The starting design is a 63-residue minibinder whose two helices lie across the strands of its target, a Salmonella protein containing an outer membrane beta-barrel domain. All structures here are predicted, and every binding outcome is computed from their interfaces rather than measured.

Starting design: ETAFERARRKFEEFLRAFRELEEAEDGEDREEGFRRLIEAFIEFSDALPAFVEEAMEEARRRQ

Target: MPVRHQVKITGEKKMNKMLLAGSAGIVLLSAAASPVWADDNASTFSLGYAQSHTNHAGTLRGVRLANNYEMSPDWGLTTSFAWLNGSQRYSDESSNGRVTTRYYSLLAGPSWKINNQLSLYSQVGPVLLHQRDHGINESDSKVGYGYSAGVAYTPVSNVAITLGYEGADFDATHNSGSLNSNGFNLGVGYRF

Computed backbone of the complex, before any changes:
């Protein structure tokens, strides 16, 4: 029976780095080689960096996946999934510890082609904020609604560059006040 | 299977892939999990257009 509990903590940083570098490269190359998306309507998959600031949780950083399906030459249906993480430490007279925050969003909405190289998009959908206080081993989750808007630039027919804004609002409890998130994302995509 | 049922099935597969990625314990499992998550996300996203088209066609038939 192996005893490996100590190893979990030390490997977390290395696993995240491998996940970003290796997986993103492999998936983009695999998707680019797949003929299954070469049907009548084009799809563009994007992978990006996302950063947000959330009240009382500080700066969160992570990744955004997005896909745009061209419904017609003029418009499309775009969907995105983002997950961001952050942590903050605290100390007071009775306790100290660390609060970790995770933010997840799943958004969808229309995109509009302005010309052959420029598109706009707007999205809405559910978001989830999960916080865990390691000092007292308590956690909480909040559900909210998110909204996003941005632009996609297609310098050549199979490459997209995206820049967007994503905001979210969560229901406040009576004594907690408003909780919201605002952030940006920057991504690169491939059109099939 | 209707377009709605297909989109729902793909969404459930996406959620499953994400849960599996969060539960992965080592680096190779995490890389594989991330690849599967992206594939599931693309499949879900590509299933949404058919649902939208069916909803629009139904709306036209009811005018």
């Amino acid at each position: 029976m192996p005893v490996r509990h100590q190893v979990k903590i030390t490997g977390e940083k290395k696993m995240n780095k491998m996940l970003l570098a290796g997986s993103a490269g492999i998936v983009l190359l695999s998707a680019a080689a797949s003929p299954v998306w070469a049907d009548d309507n084009a799809s563009t998959f994007s992978l990006g960096y996302a950063q947000s600031h959330t009240n009382h949780a500080g700066t969160l950083r992570g990744v955004r996946l997005a896909n745009n399906y061209e419904m017609s030459p003029d418009w499309g249906l775009t969907t995105s999934f983002a997950w961001l993480n952050g942590s903050q430490r605290y100390s007071d007279e009775s306790s100290n510890g660390r609060v970790t925050t995770r933010y997840y969003s799943l958004l969808a909405g229309p995109s509009w082609k302005i010309n052959n190289q420029l598109s706009l998009y707007s999205q809405v959908g559910p978001v989830l904020l999960h916080q865990r206080d390691h000092g007292i081993n308590e956690s909480d989750s909040k559900v909210g609604y998110g909204y996003s808007a941005g632009v996609a630039y297609t310098p050549v027919s199979n490459v997209a560059i995206t820049l967007g804004y994503e905001g979210a609002d969560f229901d406040a409890t009576h004594n907690s006040g408003s909780l919201n998130s605002n952030g940006f994302n920057l991504g690169v995509g491939y059109r099939f | 299977e209707t377009a709605f049922e297909r989109a729902r099935r793909k969404f459930e597969e996406f959620l499953r892939a994400f849960r599996e990625l969060e539960e992965a314990e080592d680096g190779e499992d995490r890389e594989e999990g991330f690849r599967r998550l992206i594939e599931a996300f693309i499949e879900f996203s590509d299933a949404l257009p058919a649902f939208v088209e069916e909803a629009m066609e139904e709306a036209r038939r009811r005018q």

From the binder's first helix, Phe11 rests on target Leu106, Phe14 on target Phe81, and Phe18 on target Phe81, Trp83 and Tyr104, while Glu22 hydrogen-bonds to that tyrosine. From the second helix, Phe34, Ile38 and Ile42 together cover target Phe45 and Leu65. Binder Phe41 spreads over those two and target Ala66, Asn67, Thr79, Ser80 and Phe81. Farther along, binder Ser45 meets target Asn67, and binder Pro49 meets target Tyr69 and Leu77. Each trial edits the best binder so far, called the working design.

What does p.Leu48Ala, in the second helix, do to the starting design? Predicted affinity falls, and the edit is dropped. Binder Leu48 only grazes target Leu77 and Thr79, yet with alanine the binder cannot be placed reliably. The longer side chain may provide useful nonpolar cover even through so light a contact.

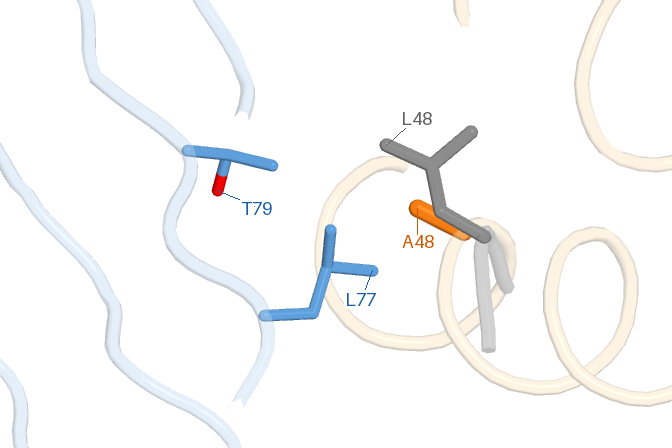
The p.Leu48Ala edit beside target Leu77 and Thr79, with the old side chain gray, the new one orange and target residues blue. These views use one predicted model apiece and draw its polar contacts as dashes; the text goes by what most predictions agree on, which may be fewer bonds.

How does p.Phe14Gln fare in the first helix? It lowers predicted affinity, so Phe14 stays. The binder's ring lies against target Phe81, whereas the glutamine variant has no dependable pose. A polar amide is probably a poor substitute for one aromatic ring packing against another.

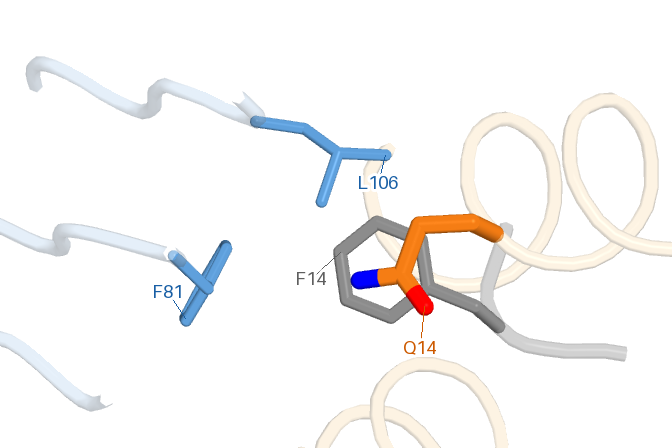
The p.Phe14Gln edit with target Phe81 and Leu106.

What follows from p.Pro49Ala in the second helix? Predicted affinity rises, and this becomes the working design. Alanine keeps the contact with target Tyr69 and gives up the one with target Leu77, while binder Met56 now settles on target Trp75. Proline lacks the backbone NH used in helical hydrogen bonds, so replacing it may let the end of the helix lie better along the target.

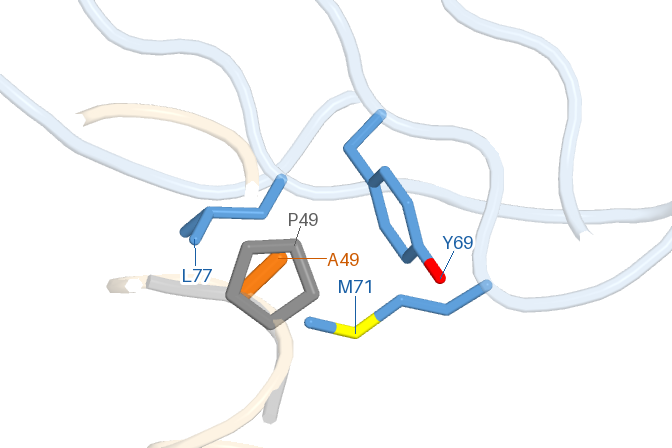
The p.Pro49Ala edit with target Tyr69, Met71 and Leu77.

What if p.Glu22Tyr and p.Leu48His are made together, one in each helix? Predicted affinity falls sharply, and neither is kept. In the working design, binder Glu22 just brushes target Tyr104 and binder Leu48 rests on target Leu77. The variant's placement is uncertain. A polar histidine may suit that leucine badly, but the bulky new tyrosine could also be responsible.

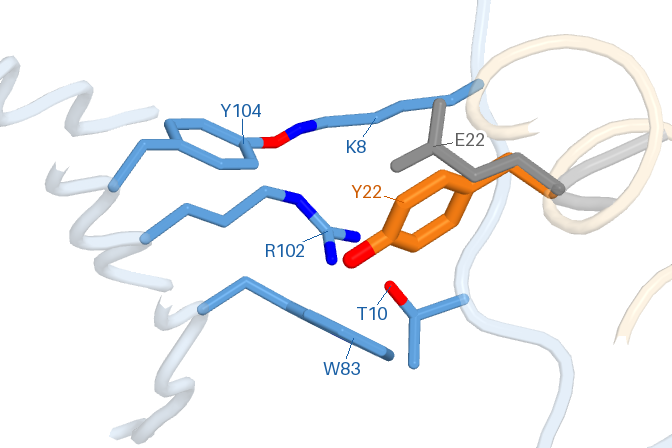
The p.Glu22Tyr edit near target Trp83, Arg102 and Tyr104.

How does the design respond to p.Met56Arg, late in the second helix? There is a large fall in predicted affinity, and methionine remains. Binder Met56 lies on target Trp75, and no convincing complex emerges with arginine. Although arginine can stack on tryptophan, this site seems to prefer a flexible, uncharged side chain.

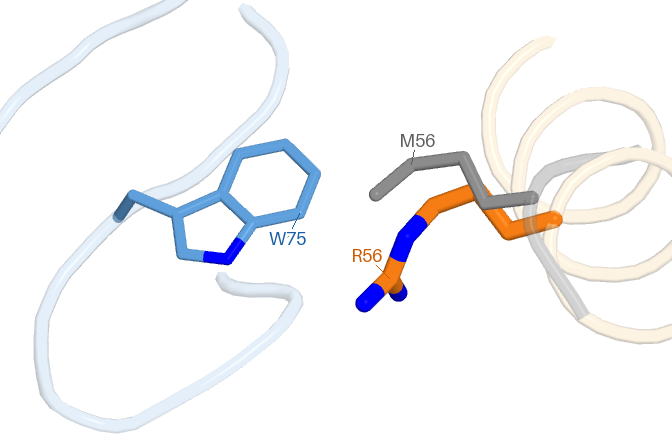
The p.Met56Arg edit beside target Trp75.

What comes of pairing p.Phe34Lys with p.Phe41Ser in the second helix? Predicted affinity falls steeply, and both are discarded. Binder Phe34 contacts target Ala24, Val27, Leu47 and Leu65, and binder Phe41 covers the central patch that includes target Phe45, Leu65 and Phe81. The variant finds no reliable seat. Trading two rings for a charge and a small hydroxyl probably removes much of the hydrophobic packing, though the trial cannot divide the blame.

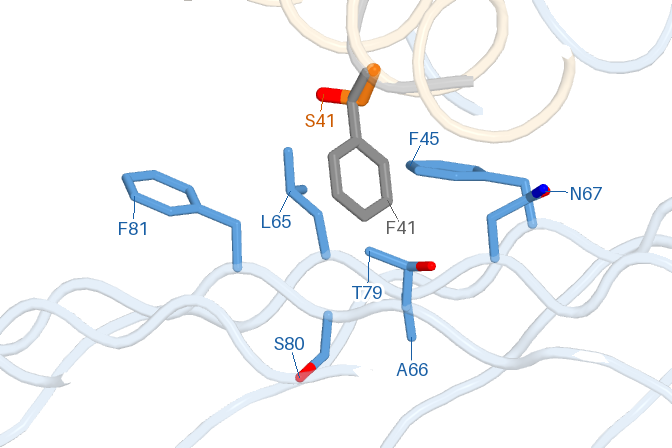
The p.Phe41Ser edit among target Phe45, Leu65, Asn67 and Phe81.

Which way does the prediction move with p.Glu23Asp in the first helix and p.Phe41Lys in the second? Predicted affinity falls, leaving the working design as it is. Neither acid at binder position 23 holds a contact with the target. Binder Lys41 touches target Leu65 and Ser80 and hydrogen-bonds to target Asn67 and Thr79, but loses the ring's packing on target Phe45 and Phe81. The pose shifts, with binder Ser45 gaining a hydrogen bond to target Thr79 and binder Asp46 losing one to target Asn67. The new polar bonds apparently do not repay the lost packing.

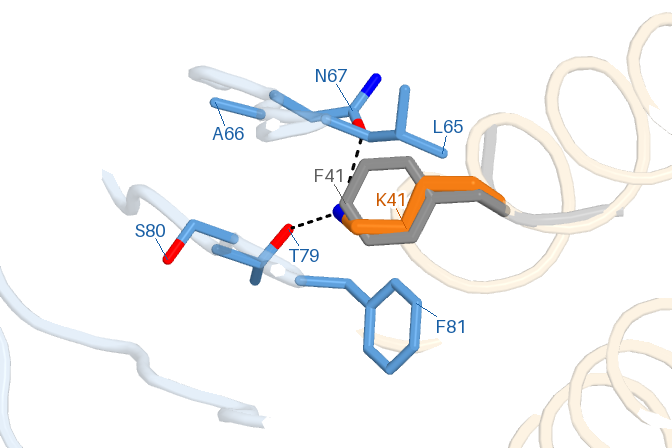
The p.Phe41Lys edit with target Leu65, Asn67, Thr79 and Ser80.

And p.Glu31Met with p.Phe41Glu, both in the second helix? Predicted affinity falls a long way, and the pair is set aside. Binder Glu31 only skims target Ile26 and Val27, whereas Phe41 is central, and the variant has no trustworthy pose. The cost of burying a carboxylate among nonpolar residues is the likelier cause, although it is not tested alone.

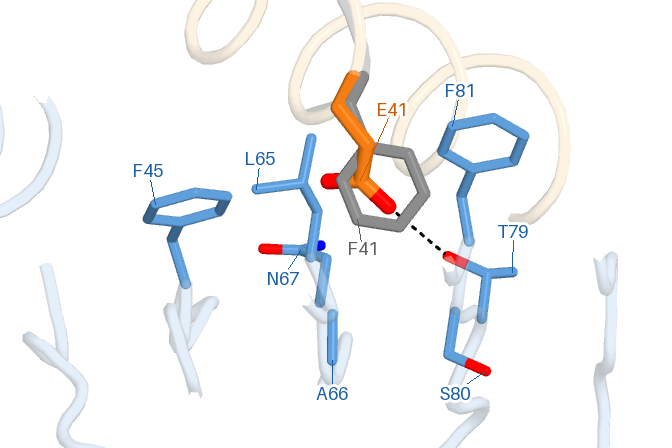
The p.Phe41Glu edit among target Phe45, Leu65, Thr79 and Phe81.

What is the effect of p.Phe18Tyr in the first helix plus p.Glu25Leu in the loop? Together they lower predicted affinity and are not retained. Binder Tyr18 keeps the packing on target Phe81, Trp83 and Tyr104 and adds a hydrogen bond to the last. Binder Glu22 gains a salt bridge with target Arg102, and position 25 has no lasting contact before or after. These contacts do not explain the fall.

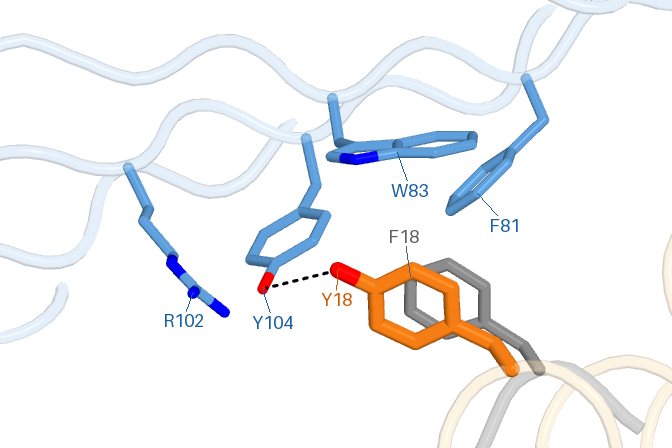
The p.Phe18Tyr edit with target Phe81, Trp83, Arg102 and Tyr104.

Suppose the helices exchange a ring and a leucine, through p.Phe18Leu and p.Leu37Phe? Predicted affinity falls, so the exchange is undone. Binder Leu18 still meets target Phe81, Trp83 and Tyr104, and binder Phe37 adds target Phe81 to the existing contact with target Leu65. Binder Glu22 pairs with target Arg102 and leans on target Tyr104, while binder Asp46 loses a hydrogen bond to target Ser43. Leucine may fill the aromatic patch less well, or the new ring may crowd its neighbours.

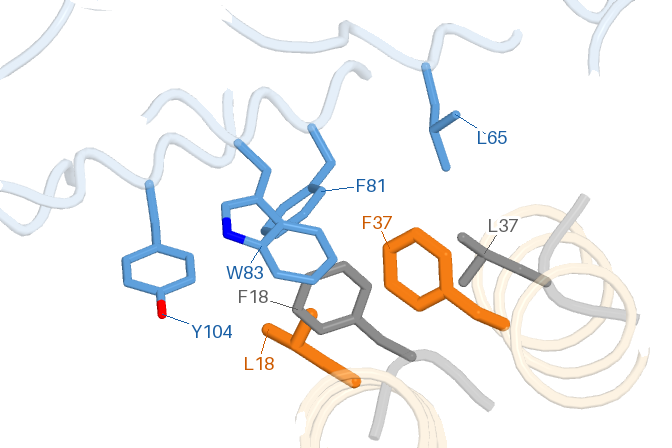
The p.Phe18Leu and p.Leu37Phe edits with target Leu65, Phe81, Trp83 and Tyr104.

What does the charge reversal p.Arg19Glu do in the first helix? Predicted affinity falls sharply, and arginine stays. Binder Arg19 has no stable partner on the target, so no lost contact explains why the variant cannot be placed with confidence. A further acid one turn from binder Glu22 and Glu23 might destabilize the helix.

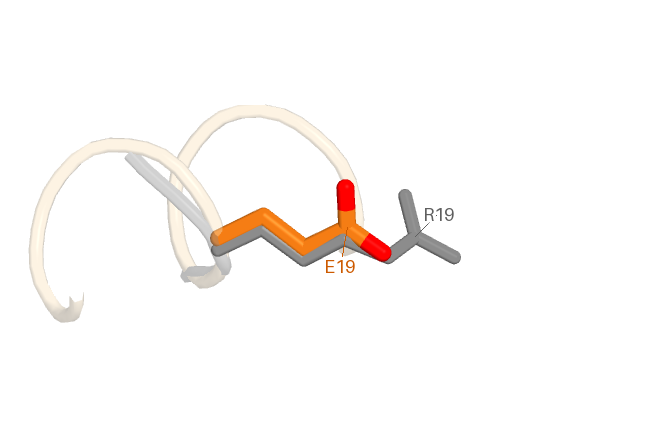
The p.Arg19Glu edit, with no target residue near enough to draw.

How about p.Arg30Tyr, near the start of the second helix? It brings a large fall in predicted affinity and is rejected. Binder Arg30 makes no persistent target contact, and the tyrosine variant's pose is unresolved. The contacts again give no reason, though the arginine may help balance the many acidic residues around the binder's loop.

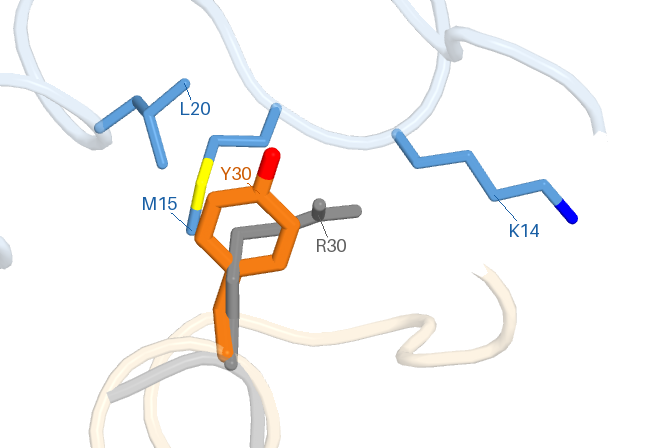
The p.Arg30Tyr edit near target Lys14, Met15 and Leu20.

What does the charge reversal p.Glu12Arg do in the first helix? Predicted affinity rises, and Arg12 joins the working design. Neither side chain engages the target steadily, but binder Glu22 gains a salt bridge with target Arg102. That bridge also appears in two rejected variants, so it is at most a partial explanation. A better charge balance within the binder may contribute.

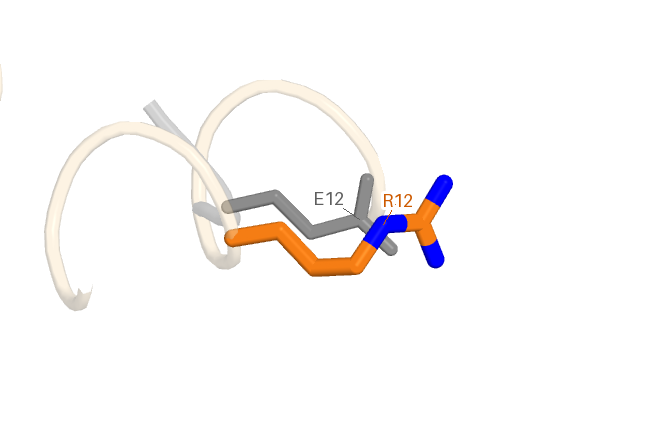
The p.Glu12Arg edit, with no target residue within drawing range.

With Arg12 in place, how does p.Met56Arg fare? Predicted affinity again falls steeply, and Met56 is retained. The methionine's contact with target Trp75 once more gives way to an uncertain pose. The same result in two backgrounds strengthens the inference that nonpolar packing matters here.

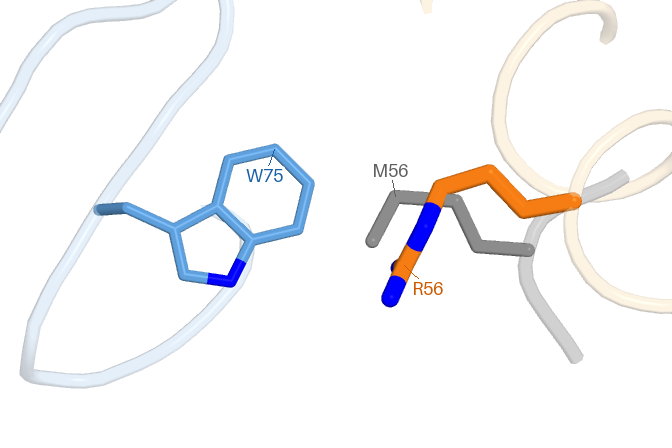
The p.Met56Arg edit and target Trp75.

What happens with p.Ile38Phe in the second helix? Predicted affinity falls greatly, so isoleucine stays. Binder Ile38 fits against target Val27 and Phe45, while the phenylalanine variant yields no credible arrangement. Both residues are hydrophobic, which suggests a problem of shape: the larger, rigid ring may not fit.

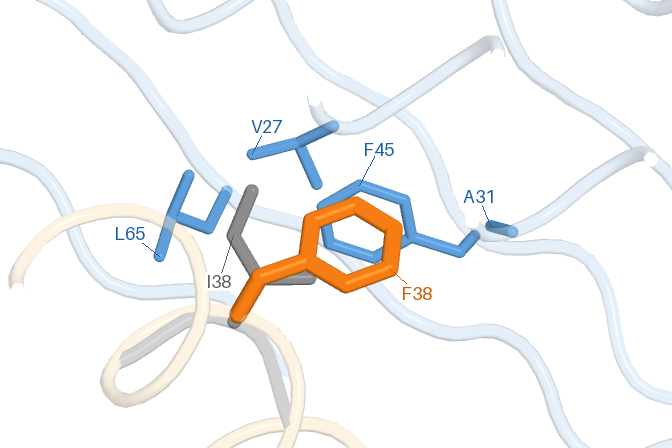
The p.Ile38Phe edit with target Val27, Ala31, Phe45 and Leu65.

Where do p.Ile42Leu and p.Glu53Arg, in the same helix, take the design? Predicted affinity rises, and both are carried forward. Binder position 42 keeps target Phe45 and trades target Trp37 for Asn67. Binder Glu53 lies against target Met71, whereas Arg53 packs along target Tyr69 and hydrogen-bonds to it, using both its long stem and its polar tip. Binder Phe44 also comes to rest on target Thr79. Either edit, or both, could account for the gain.

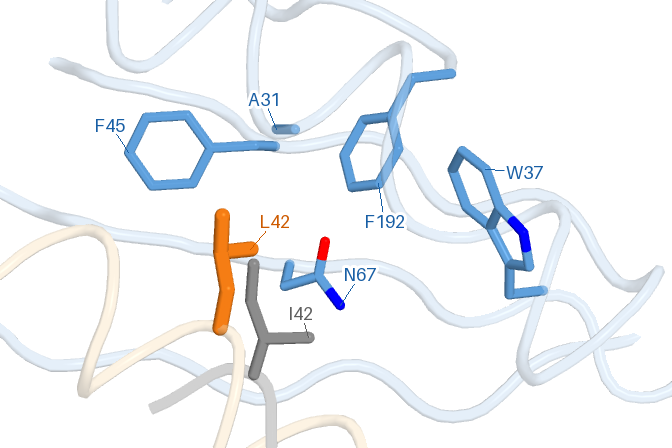
The p.Ile42Leu edit with target Trp37, Phe45, Asn67 and Phe192.

What results from p.Arg8Ile with p.Phe11Leu, early in the first helix? The pair raises predicted affinity and enters the working design. Binder position 8 has no regular target contact in either form, and binder Leu11 sits on target Leu106 as the phenylalanine does. A ring seems unnecessary there, but the contacts do not reveal which edit helps or why.

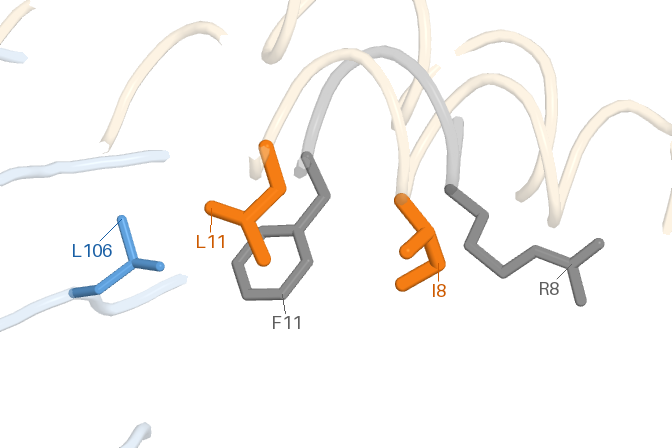
The p.Phe11Leu and p.Arg8Ile edits with target Leu106.

What do three tyrosines do, with p.Leu21Tyr in the first helix and p.Phe44Tyr and p.Phe51Tyr in the second? Predicted affinity rises, and all three are kept. Binder Leu21 scarcely reaches target Leu19, whereas Tyr21 lies against target Trp83. Binder position 44 stays in light contact with target Thr79 and Leu106, and position 51 still has no steady partner. The pose shifts, and binder Phe34 leaves target Leu65. The new aromatic pairing is a plausible source of the gain, but no variant isolates it.

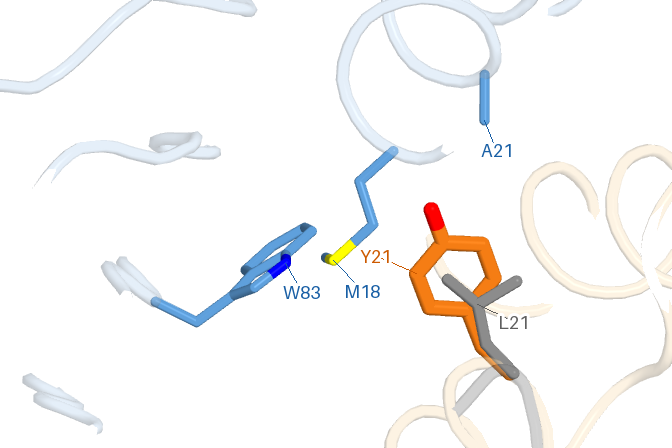
The p.Leu21Tyr edit with target Met18, Ala21 and Trp83.

This working design is the best overall, with a confidently modelled interface and predicted affinity far above that of the start. It carries p.Arg8Ile, p.Phe11Leu, p.Glu12Arg, p.Leu21Tyr, p.Ile42Leu, p.Phe44Tyr, p.Pro49Ala, p.Phe51Tyr and p.Glu53Arg.

Final design: ETAFERAIRKLREFLRAFREYEEAEDGEDREEGFRRLIEAFLEYSDALAAYVREAMEEARRRQ

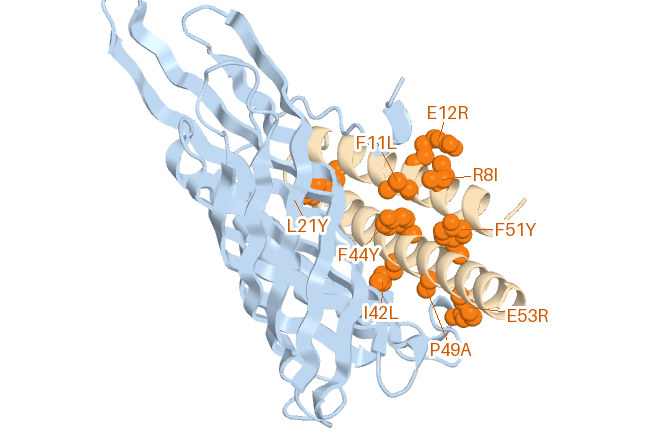
The final complex, with the target pale blue, the binder pale orange and side chains that differ from the start as orange spheres.

Against this target, the predictions favor a broad hydrophobic face laid across the strands. At its centre is binder Phe41, flanked by aliphatic Leu37, Ile38 and Leu42, over target Phe45 and Leu65. Binder rings at 14, 18 and 21 meet the target's aromatic patch of Phe81, Trp83 and Tyr104, binder Phe34 reaches target Leu28, Leu47 and Trp83, and leucine suffices at binder position 11. At the far end, the predictions favor binder Leu48 on target Leu77, alanine over proline at 49, and binder Met56 on target Trp75. Polar links supplement this packing, from binder Ser45 to target Asn67, binder Arg53 to target Tyr69, and binder Asp26 to target Lys17.

The predictions disfavor glutamine at binder position 14, phenylalanine at 38, alanine at 48 and arginine at 56. Every variant replacing binder Phe18 or Phe41 also loses predicted affinity, even when it gains hydrogen bonds, though each carries a second edit. Binder Arg19 and Arg30 appear worth keeping too, despite having no steady hold on the target.